Engineer: How does a small binder grip a helical surface where tyrosines and aliphatic side chains lie among charged groups? The target is a bacterial bAvd-like domain-containing protein.

Target sequence: MALYYDLPVYRDTYALVLMLFKFTKEFPKEFKYSLAENMRRDALVLVRAIYRANKAENKQRELEDFMDGFELLKLEIRLCVDMKLLPMRKQAQLSALMGRIGRQVTGWKKANR

Starting minibinder: MTEEERAEFLAERKEGIKEIAKILVEEYKNGNPKALDELKLLLSIFAEPSEDDKEFRKVVEEAIKEL

Modelled complex:
């Protein structure tokens, strides 16, 4: 049985969560209990979806839930960029990581059709 | 992965989980009640009876004791 935390997509999604928790820690008060909180929650939900997909007989539902949450998180990150809450260097790190995650989940869905 | 490499990986993962849990505990203490829901969500990720999940849960539970 493959350990869920050995999956490349799990490692990358976990790294994304840790980065987002660190980045949002310094958000101004007006965003702290709205955008930052939503991003943290949405990111944790992504990790749970991977964990559940690894165990599930019907992985398609869990991976579809992941993709829905992933698109929401991408929107939230775009809002952070638009509001100048994330410096360009951090935006680049997030974009690269999210690109890898998206490709990994898409591949995982195809392998389990 | 060798047993030594796996032990190092698990230790690093536990440290990251601890950091996340401590951030959430601090936010709860600072008046963000949603942080408790997020701590419960974090625990739900490690819900299996496996030894690894038990260790990850212990890390989160230890941080929660500060509440």
């Amino acid at each position: 049985m493959a350990l869920y935390y050995d999956l490349p997509v799990y490692r990358d999604t976990y790294a994304l969560v840790l980065m987002l928790f660190k980045f949002t820690k310094e958000f101004p008060k007006e965003f702290k209990y709205s955008l930052a909180e939503n991003m943290r929650r949405d990111a944790l939900v992504l990790v749970r979806a991977i964990y559940r997909a690894n165990k599930a007989e019907n992985k398609q539902r869990e991976l579809e839930d992941f993709m829905d949450g992933f698109e929401l998180l991408k929107l939230e990150i775009r809002l952070c960029v638009d509001m100048k809450l994330l410096p360009m260097r951090k935006q680049a790190q997030l974009s690269a990581l999210m690109g890898r995650i998206g490709r990994q989940v898409t591949g995982w869905k195809k392998a389990n059709r | 992965m060798t047993e030594e490499e796996r032990a190092e990986f698990l230790a690093e993962r536990k440290e990251g989980i601890k950091e996340i849990a401590k951030i959430l505990v601090e936010e709860y203490k600072n008046g963000n009640p949603k942080a408790l829901d997020e701590l419960k969500l974090l625990l739900s990720i490690f819900a299996e009876p496996s030894e690894d999940d038990k260790e990850f849960r212990k890390v989160v539970e230890e941080a929660i004791k500060e509440l």

Analyst: It has to cover nonpolar patches while accommodating the charges beside them. Every structure and outcome here is computed rather than measured. Each design is compared with the template, the best binder so far, and all substitutions are in the binder.

Engineer: Suppose L10E and E38W go in together. What happens to binding?

Analyst: Predicted binding decreases. In the template, L10 rests against target Y5, and E38 lies by target R41 and the like-charged E37. The new design has no reliable pose, so contacts cannot show whether the added charge or the bulky ring is responsible.

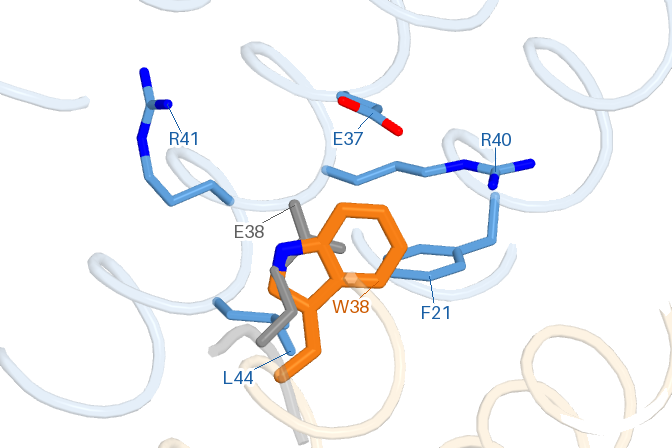
E38W near target E37, R40 and R41, with the old side chain gray, the new one orange and target residues blue. Each close-up shows one of several predicted models, with close polar atoms joined by dashes; the text follows the consensus of the predictions, so the two can differ.

Engineer: For L42M with F46Y, which way does binding move?

Analyst: Upward in the prediction, and this becomes the template. Flexible M42 settles against target L44, which leucine only grazed. F46 skimmed target Y4 and Y10, while Y46 skims just Y10. Binder D48's eventual contribution aside, the main chain at E48 gains a hydrogen bond to target K55. Neither substitution can claim the credit alone.

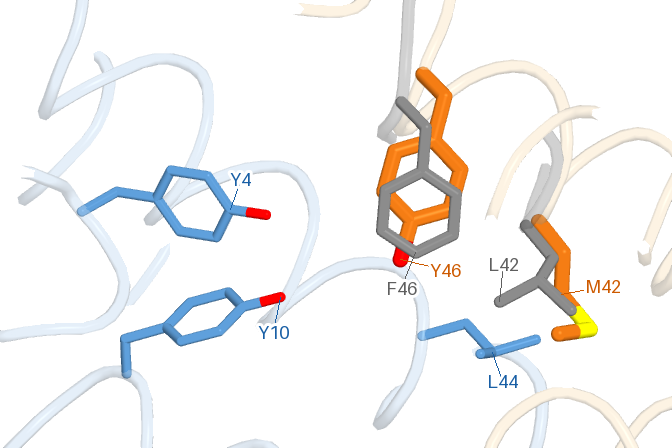
L42M and F46Y with target Y4, Y10 and L44.

Engineer: How would you characterise I20F with K34R?

Analyst: Strongly unfavourable for predicted binding. I20 sits against target L18 and F21, and K34 against target E37. A rigid ring might crowd that nonpolar patch, but with two substitutions and no dependable pose, that is a guess.

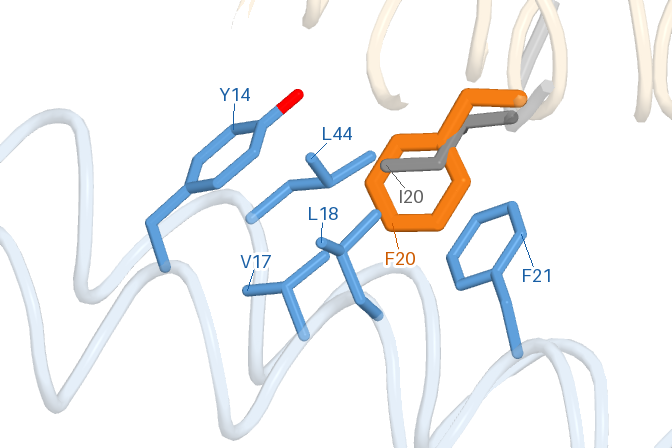
I20F among target Y14, V17, L18 and F21.

Engineer: I need a binder at least as good as the template. Does I45L clear that bar?

Analyst: No, it is predicted to fall far short. I45, in the second helix, nestles against target V47, R48 and Y51, while the leucine design finds no convincing placement. The two are isomers, so branching and shape probably matter here.

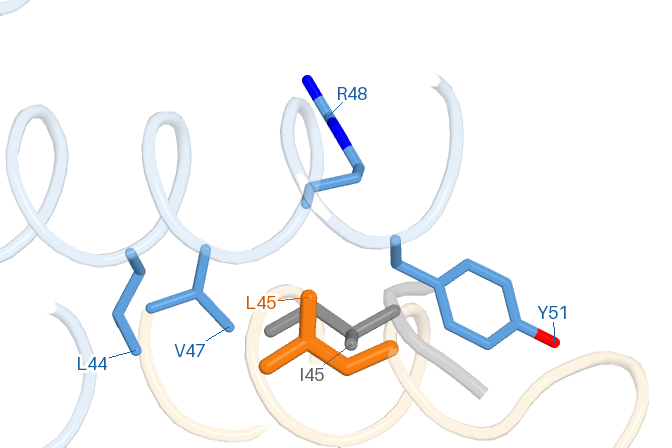
I45L beside target V47, R48 and Y51.

Engineer: Is F9M with L41M a gain, a loss or neutral?

Analyst: A large predicted loss. F9 lies against target Y5 and R11, and L41 against target R41, L44, V45 and R48. Methionine may reproduce neither the flat ring nor the compact branch, but the complex is too uncertain to say which matters.

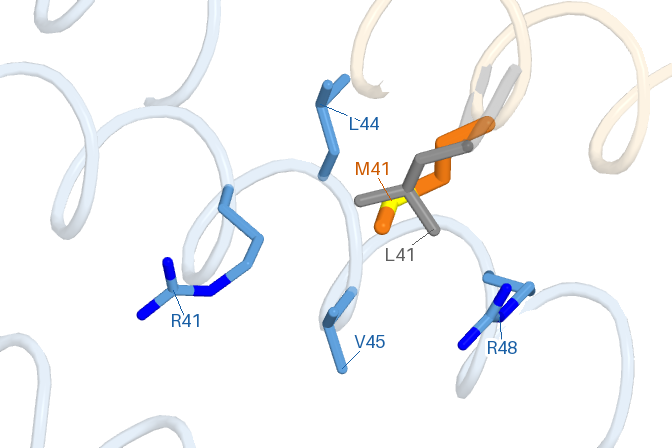
L41M with target R41, L44, V45 and R48.

Engineer: Any binding benefit from R13M?

Analyst: Yes, a predicted benefit, so it enters the template. This first-helix position gives up a hydrogen bond to target Y10 but keeps its packing with Y10 and Y14 and its backbone hydrogen bond to Y14. Methionine plausibly covers those rings without bringing a charge to a largely basic surface.

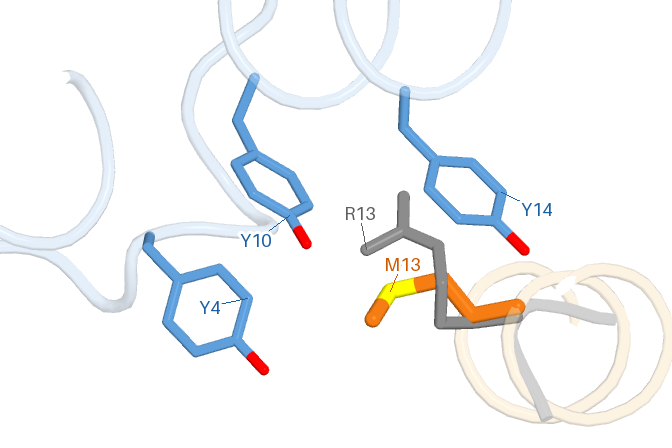
R13M beside target Y10 and Y14.

Engineer: What happens with M1A and M42L together?

Analyst: Modelled binding decreases. At the binder's tip, M1 touches target D6 and R11, whereas alanine only brushes D6. Position 42 meets target L44 with either residue. The shorter tip offers an explanation, though it isn't isolated.

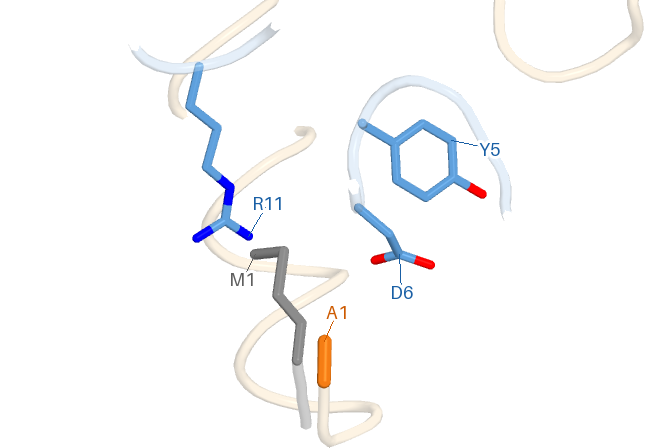
M1A near target D6 and R11.

Engineer: And the direction of any change for E38L?

Analyst: Upward, by prediction, and the template takes it. E38 touches target R40 but sits close to the negative E37. Leucine removes that likely repulsion and lies along target R40 and R41, whose hydrocarbon stems can accept a nonpolar neighbour. The gain comes despite binder E19 losing its salt bridge to target K22.

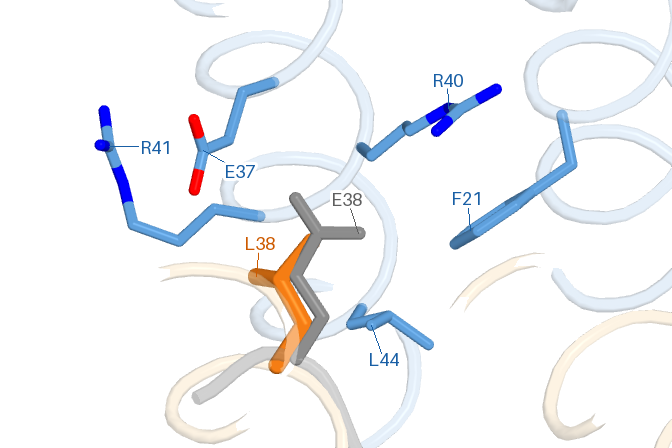
E38L beside target E37, R40 and R41.

Engineer: What is the effect of I20Q with D53R?

Analyst: Unfavourable: predicted binding suffers. Q20 still meets target L18 and F21, but puts a polar amide on a greasy patch. In the third helix, R53 still touches target Y4 and Y51, yet loses aspartate's hydrogen bonds to both. Either could be costly.

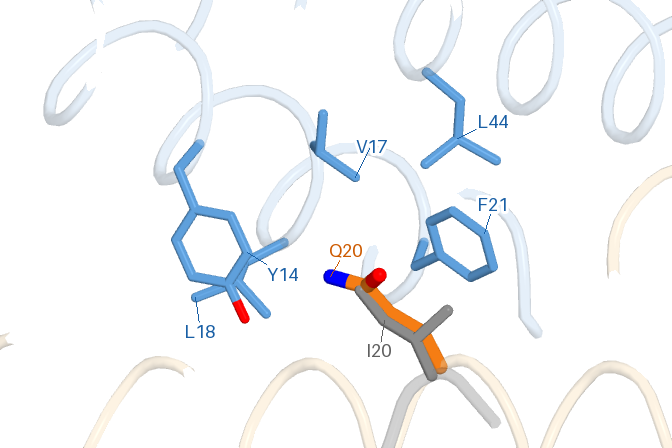
I20Q near target L18 and F21.

Engineer: Does D53E at least match the template?

Analyst: No, it falls far short in the prediction. D53 hydrogen-bonds to target Y4 and Y51, whereas glutamate holds only Y51, and the pose shifts. The charge is unchanged, so the extra methylene probably spoils the fit between the tyrosines.

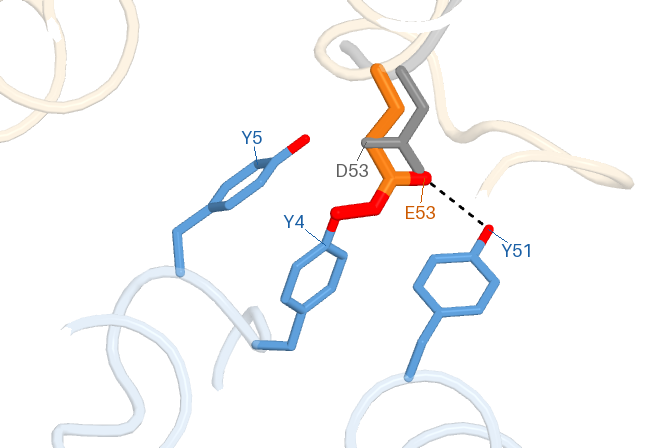
D53E with target Y4 and Y51.

Engineer: Gain, loss or neutral for L41D?

Analyst: A heavy computed loss. Leucine's contacts with target R41, L44, V45 and R48 dwindle to a faint touch on R48. Nearby arginines might seem to invite an acid, but this spot apparently needs nonpolar bulk against their stems and the aliphatic residues.

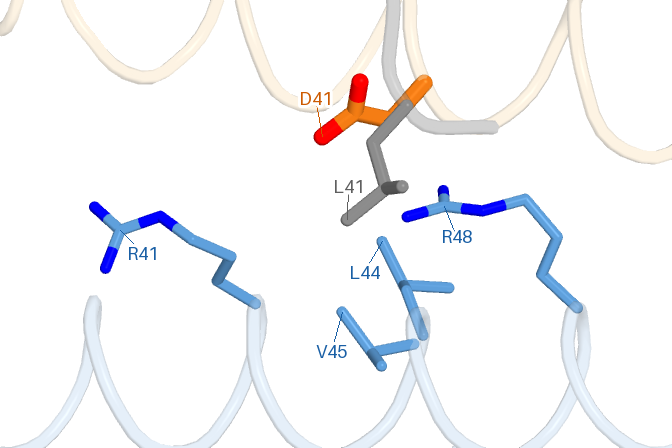
L41D among target R41, L44, V45 and R48.

Engineer: Is there any benefit from E27V with E48M?

Analyst: None, the pair is a serious predicted liability. V27 reaches target Y33 but forfeits the salt bridge to R40. In the loop, M48 leans on target Y51 and K55, but the backbone hydrogen bond to K55 goes. Removing acids from a basic surface may hurt, though their separate costs are unknown.

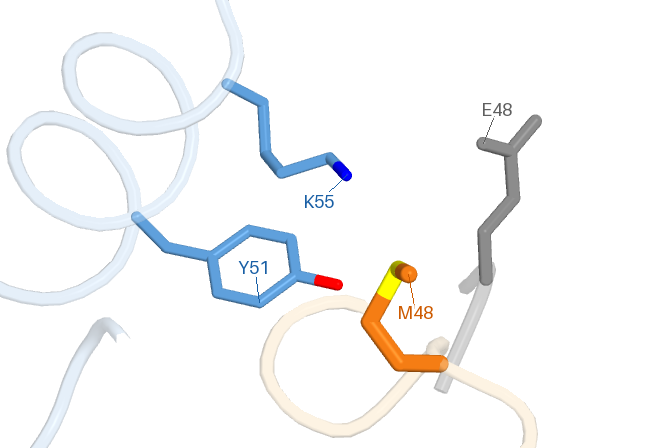
E48M beside target Y51 and K55.

Engineer: Suppose I23Y goes in. What does binding do?

Analyst: It is predicted to drop sharply. Tyrosine keeps isoleucine's contacts with target F21 and K25, and adds packing and a hydrogen bond with R40. However, binder E27 loses its bridge to R40 and ends up near target K32 and the like-charged E37. The ring seems to displace a more useful partner.

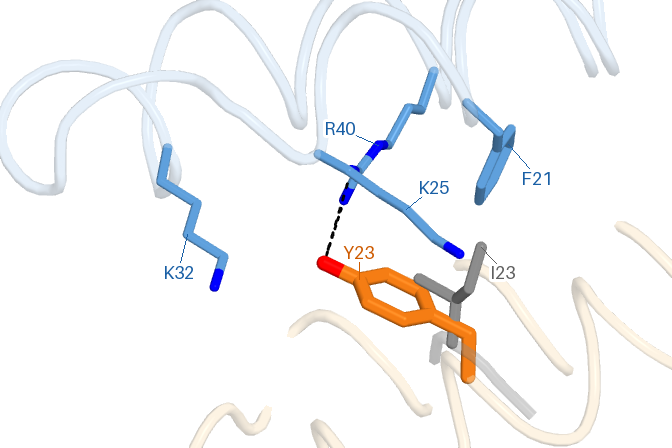
I23Y with target F21, K25 and R40.

Engineer: Which direction for M42L with I45G?

Analyst: Steeply downward in the model. L42 still meets target L44, but glycine leaves only glancing contact with V47, R48 and Y51, and binder S44 loses its hydrogen bond to R48. Glycine removes packing and can loosen a helix, making it the likelier cause, although it is not tested alone.

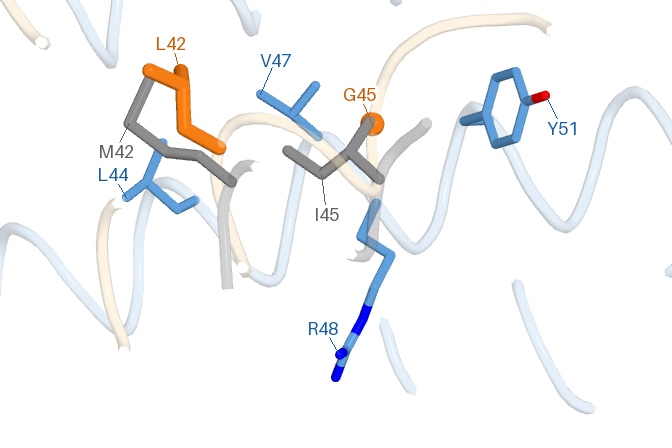
I45G and M42L with target L44, V47, R48 and Y51.

Engineer: How about the effect of E19R with D53E?

Analyst: Very unfavourable, as computed. E19 has no persistent partner in this template, while arginine touches target L18. E53 gains a salt bridge to target K55 and keeps the hydrogen bond to Y4, but drops the one to Y51. Again glutamate fails to bond with both tyrosines, and its result alone suggests it could account for this loss.

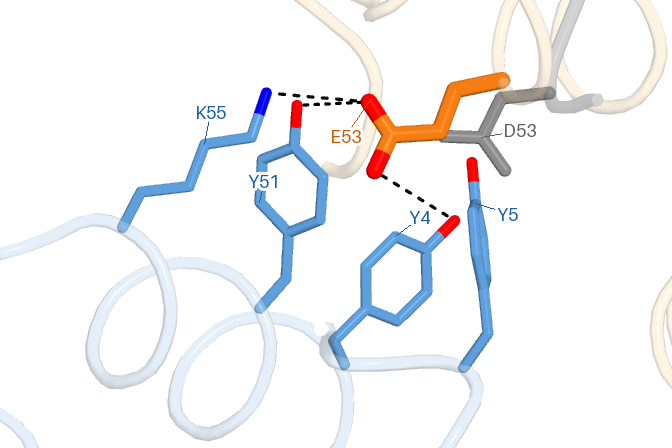
D53E near target Y4, Y51 and K55.

Engineer: Does A47P with E48D clear the bar?

Analyst: Yes, it is predicted to surpass the template and so replaces it. Proline meets target Y51, where alanine had no lasting contact. D48 forms a salt bridge with target K55 in place of the backbone hydrogen bond. Binder Y46 also gains contact with target Y4 and a hydrogen bond to Y10. A stiffer loop and shorter acid may cooperate.

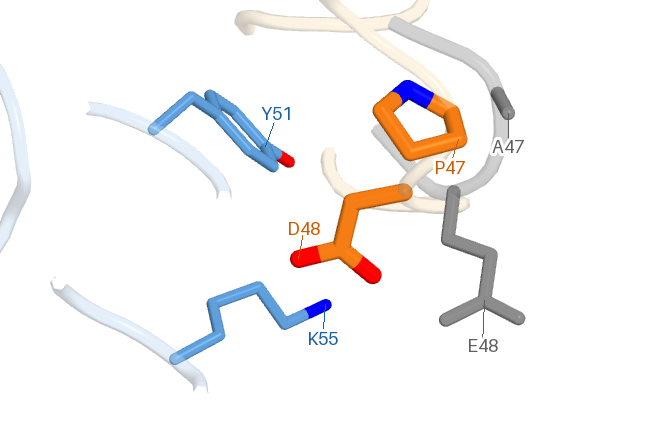
A47P and E48D beside target Y51 and K55.

Engineer: How would you label I20M with N30D?

Analyst: A predicted gain, and both carry forward. M20 keeps isoleucine's contacts with target L18 and F21 and extends to Y14 and V17, as suits a flexible nonpolar chain. D30 hydrogen-bonds to target Y33, which asparagine scarcely reached. Binder E19 also recovers its bridge to target K22. The substitutions' individual shares are unresolved.

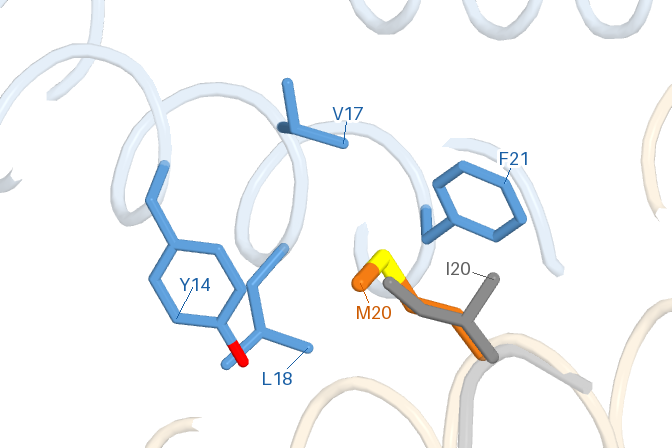
I20M against target Y14, V17, L18 and F21.

Engineer: Does E19V bring any benefit?

Analyst: No real benefit or harm is predicted, so the template stays. Valine trades the salt bridge with target K22 for contact with L18. Perhaps these balance, or the bridge, which comes and goes between designs, contributes little.

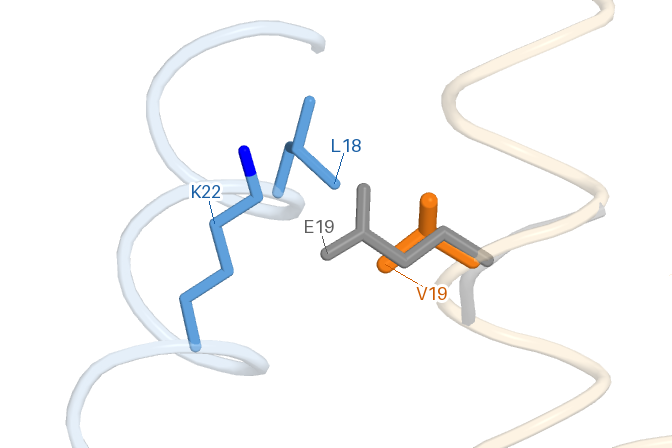
E19V near target L18 and K22.

Engineer: Which design comes out best overall?

Analyst: The one carrying R13M, I20M, N30D, E38L, L42M, F46Y, A47P and E48D. It is predicted to bind far better than the start, with a confidently modelled interface.

Final sequence: MTEEERAEFLAEMKEGIKEMAKILVEEYKDGNPKALDLLKLMLSIYPDPSEDDKEFRKVVEEAIKEL

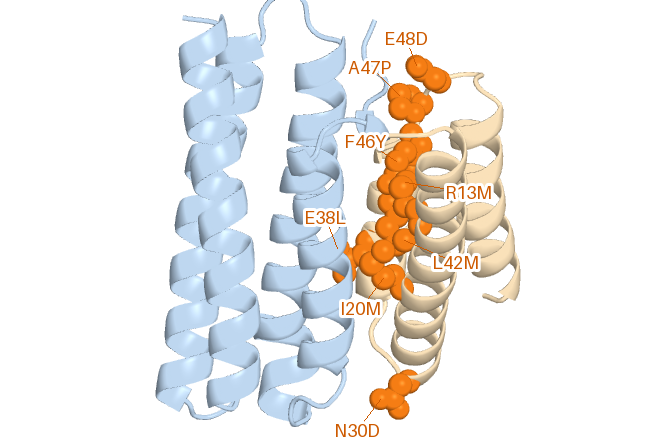
The final complex, with the target pale blue, the binder pale orange and side chains that differ from the start as orange spheres.

Engineer: What does this target want from a binder?

Analyst: The predictions favour well-fitted nonpolar side chains along the first two helices. Binder F9, M13 and M20 cover the stretch from target Y5 to F21, with I23 alongside. L38 and L41 lie against the target's arginines, M42 meets L44, and I45 fits by V47 and R48. Single substitutions support methionine at 13, leucine at 38 and 41, and isoleucine at 23 and 45.

Around that core, they favour precisely placed polar groups: binder E27 at target R40, D30 at Y33, Y46 at Y10, D48 at K55 beside P47, and D53 between Y4 and Y51. Of these, only the short acid at 53 is tested alone. Position 19 tolerates glutamate or valine.

The predictions argue against an acid at 38 or 41, a tyrosine at 23, a longer acid at 53, and even an isomer swap at 45. An added contact is a poor trade when it disturbs the fit around it.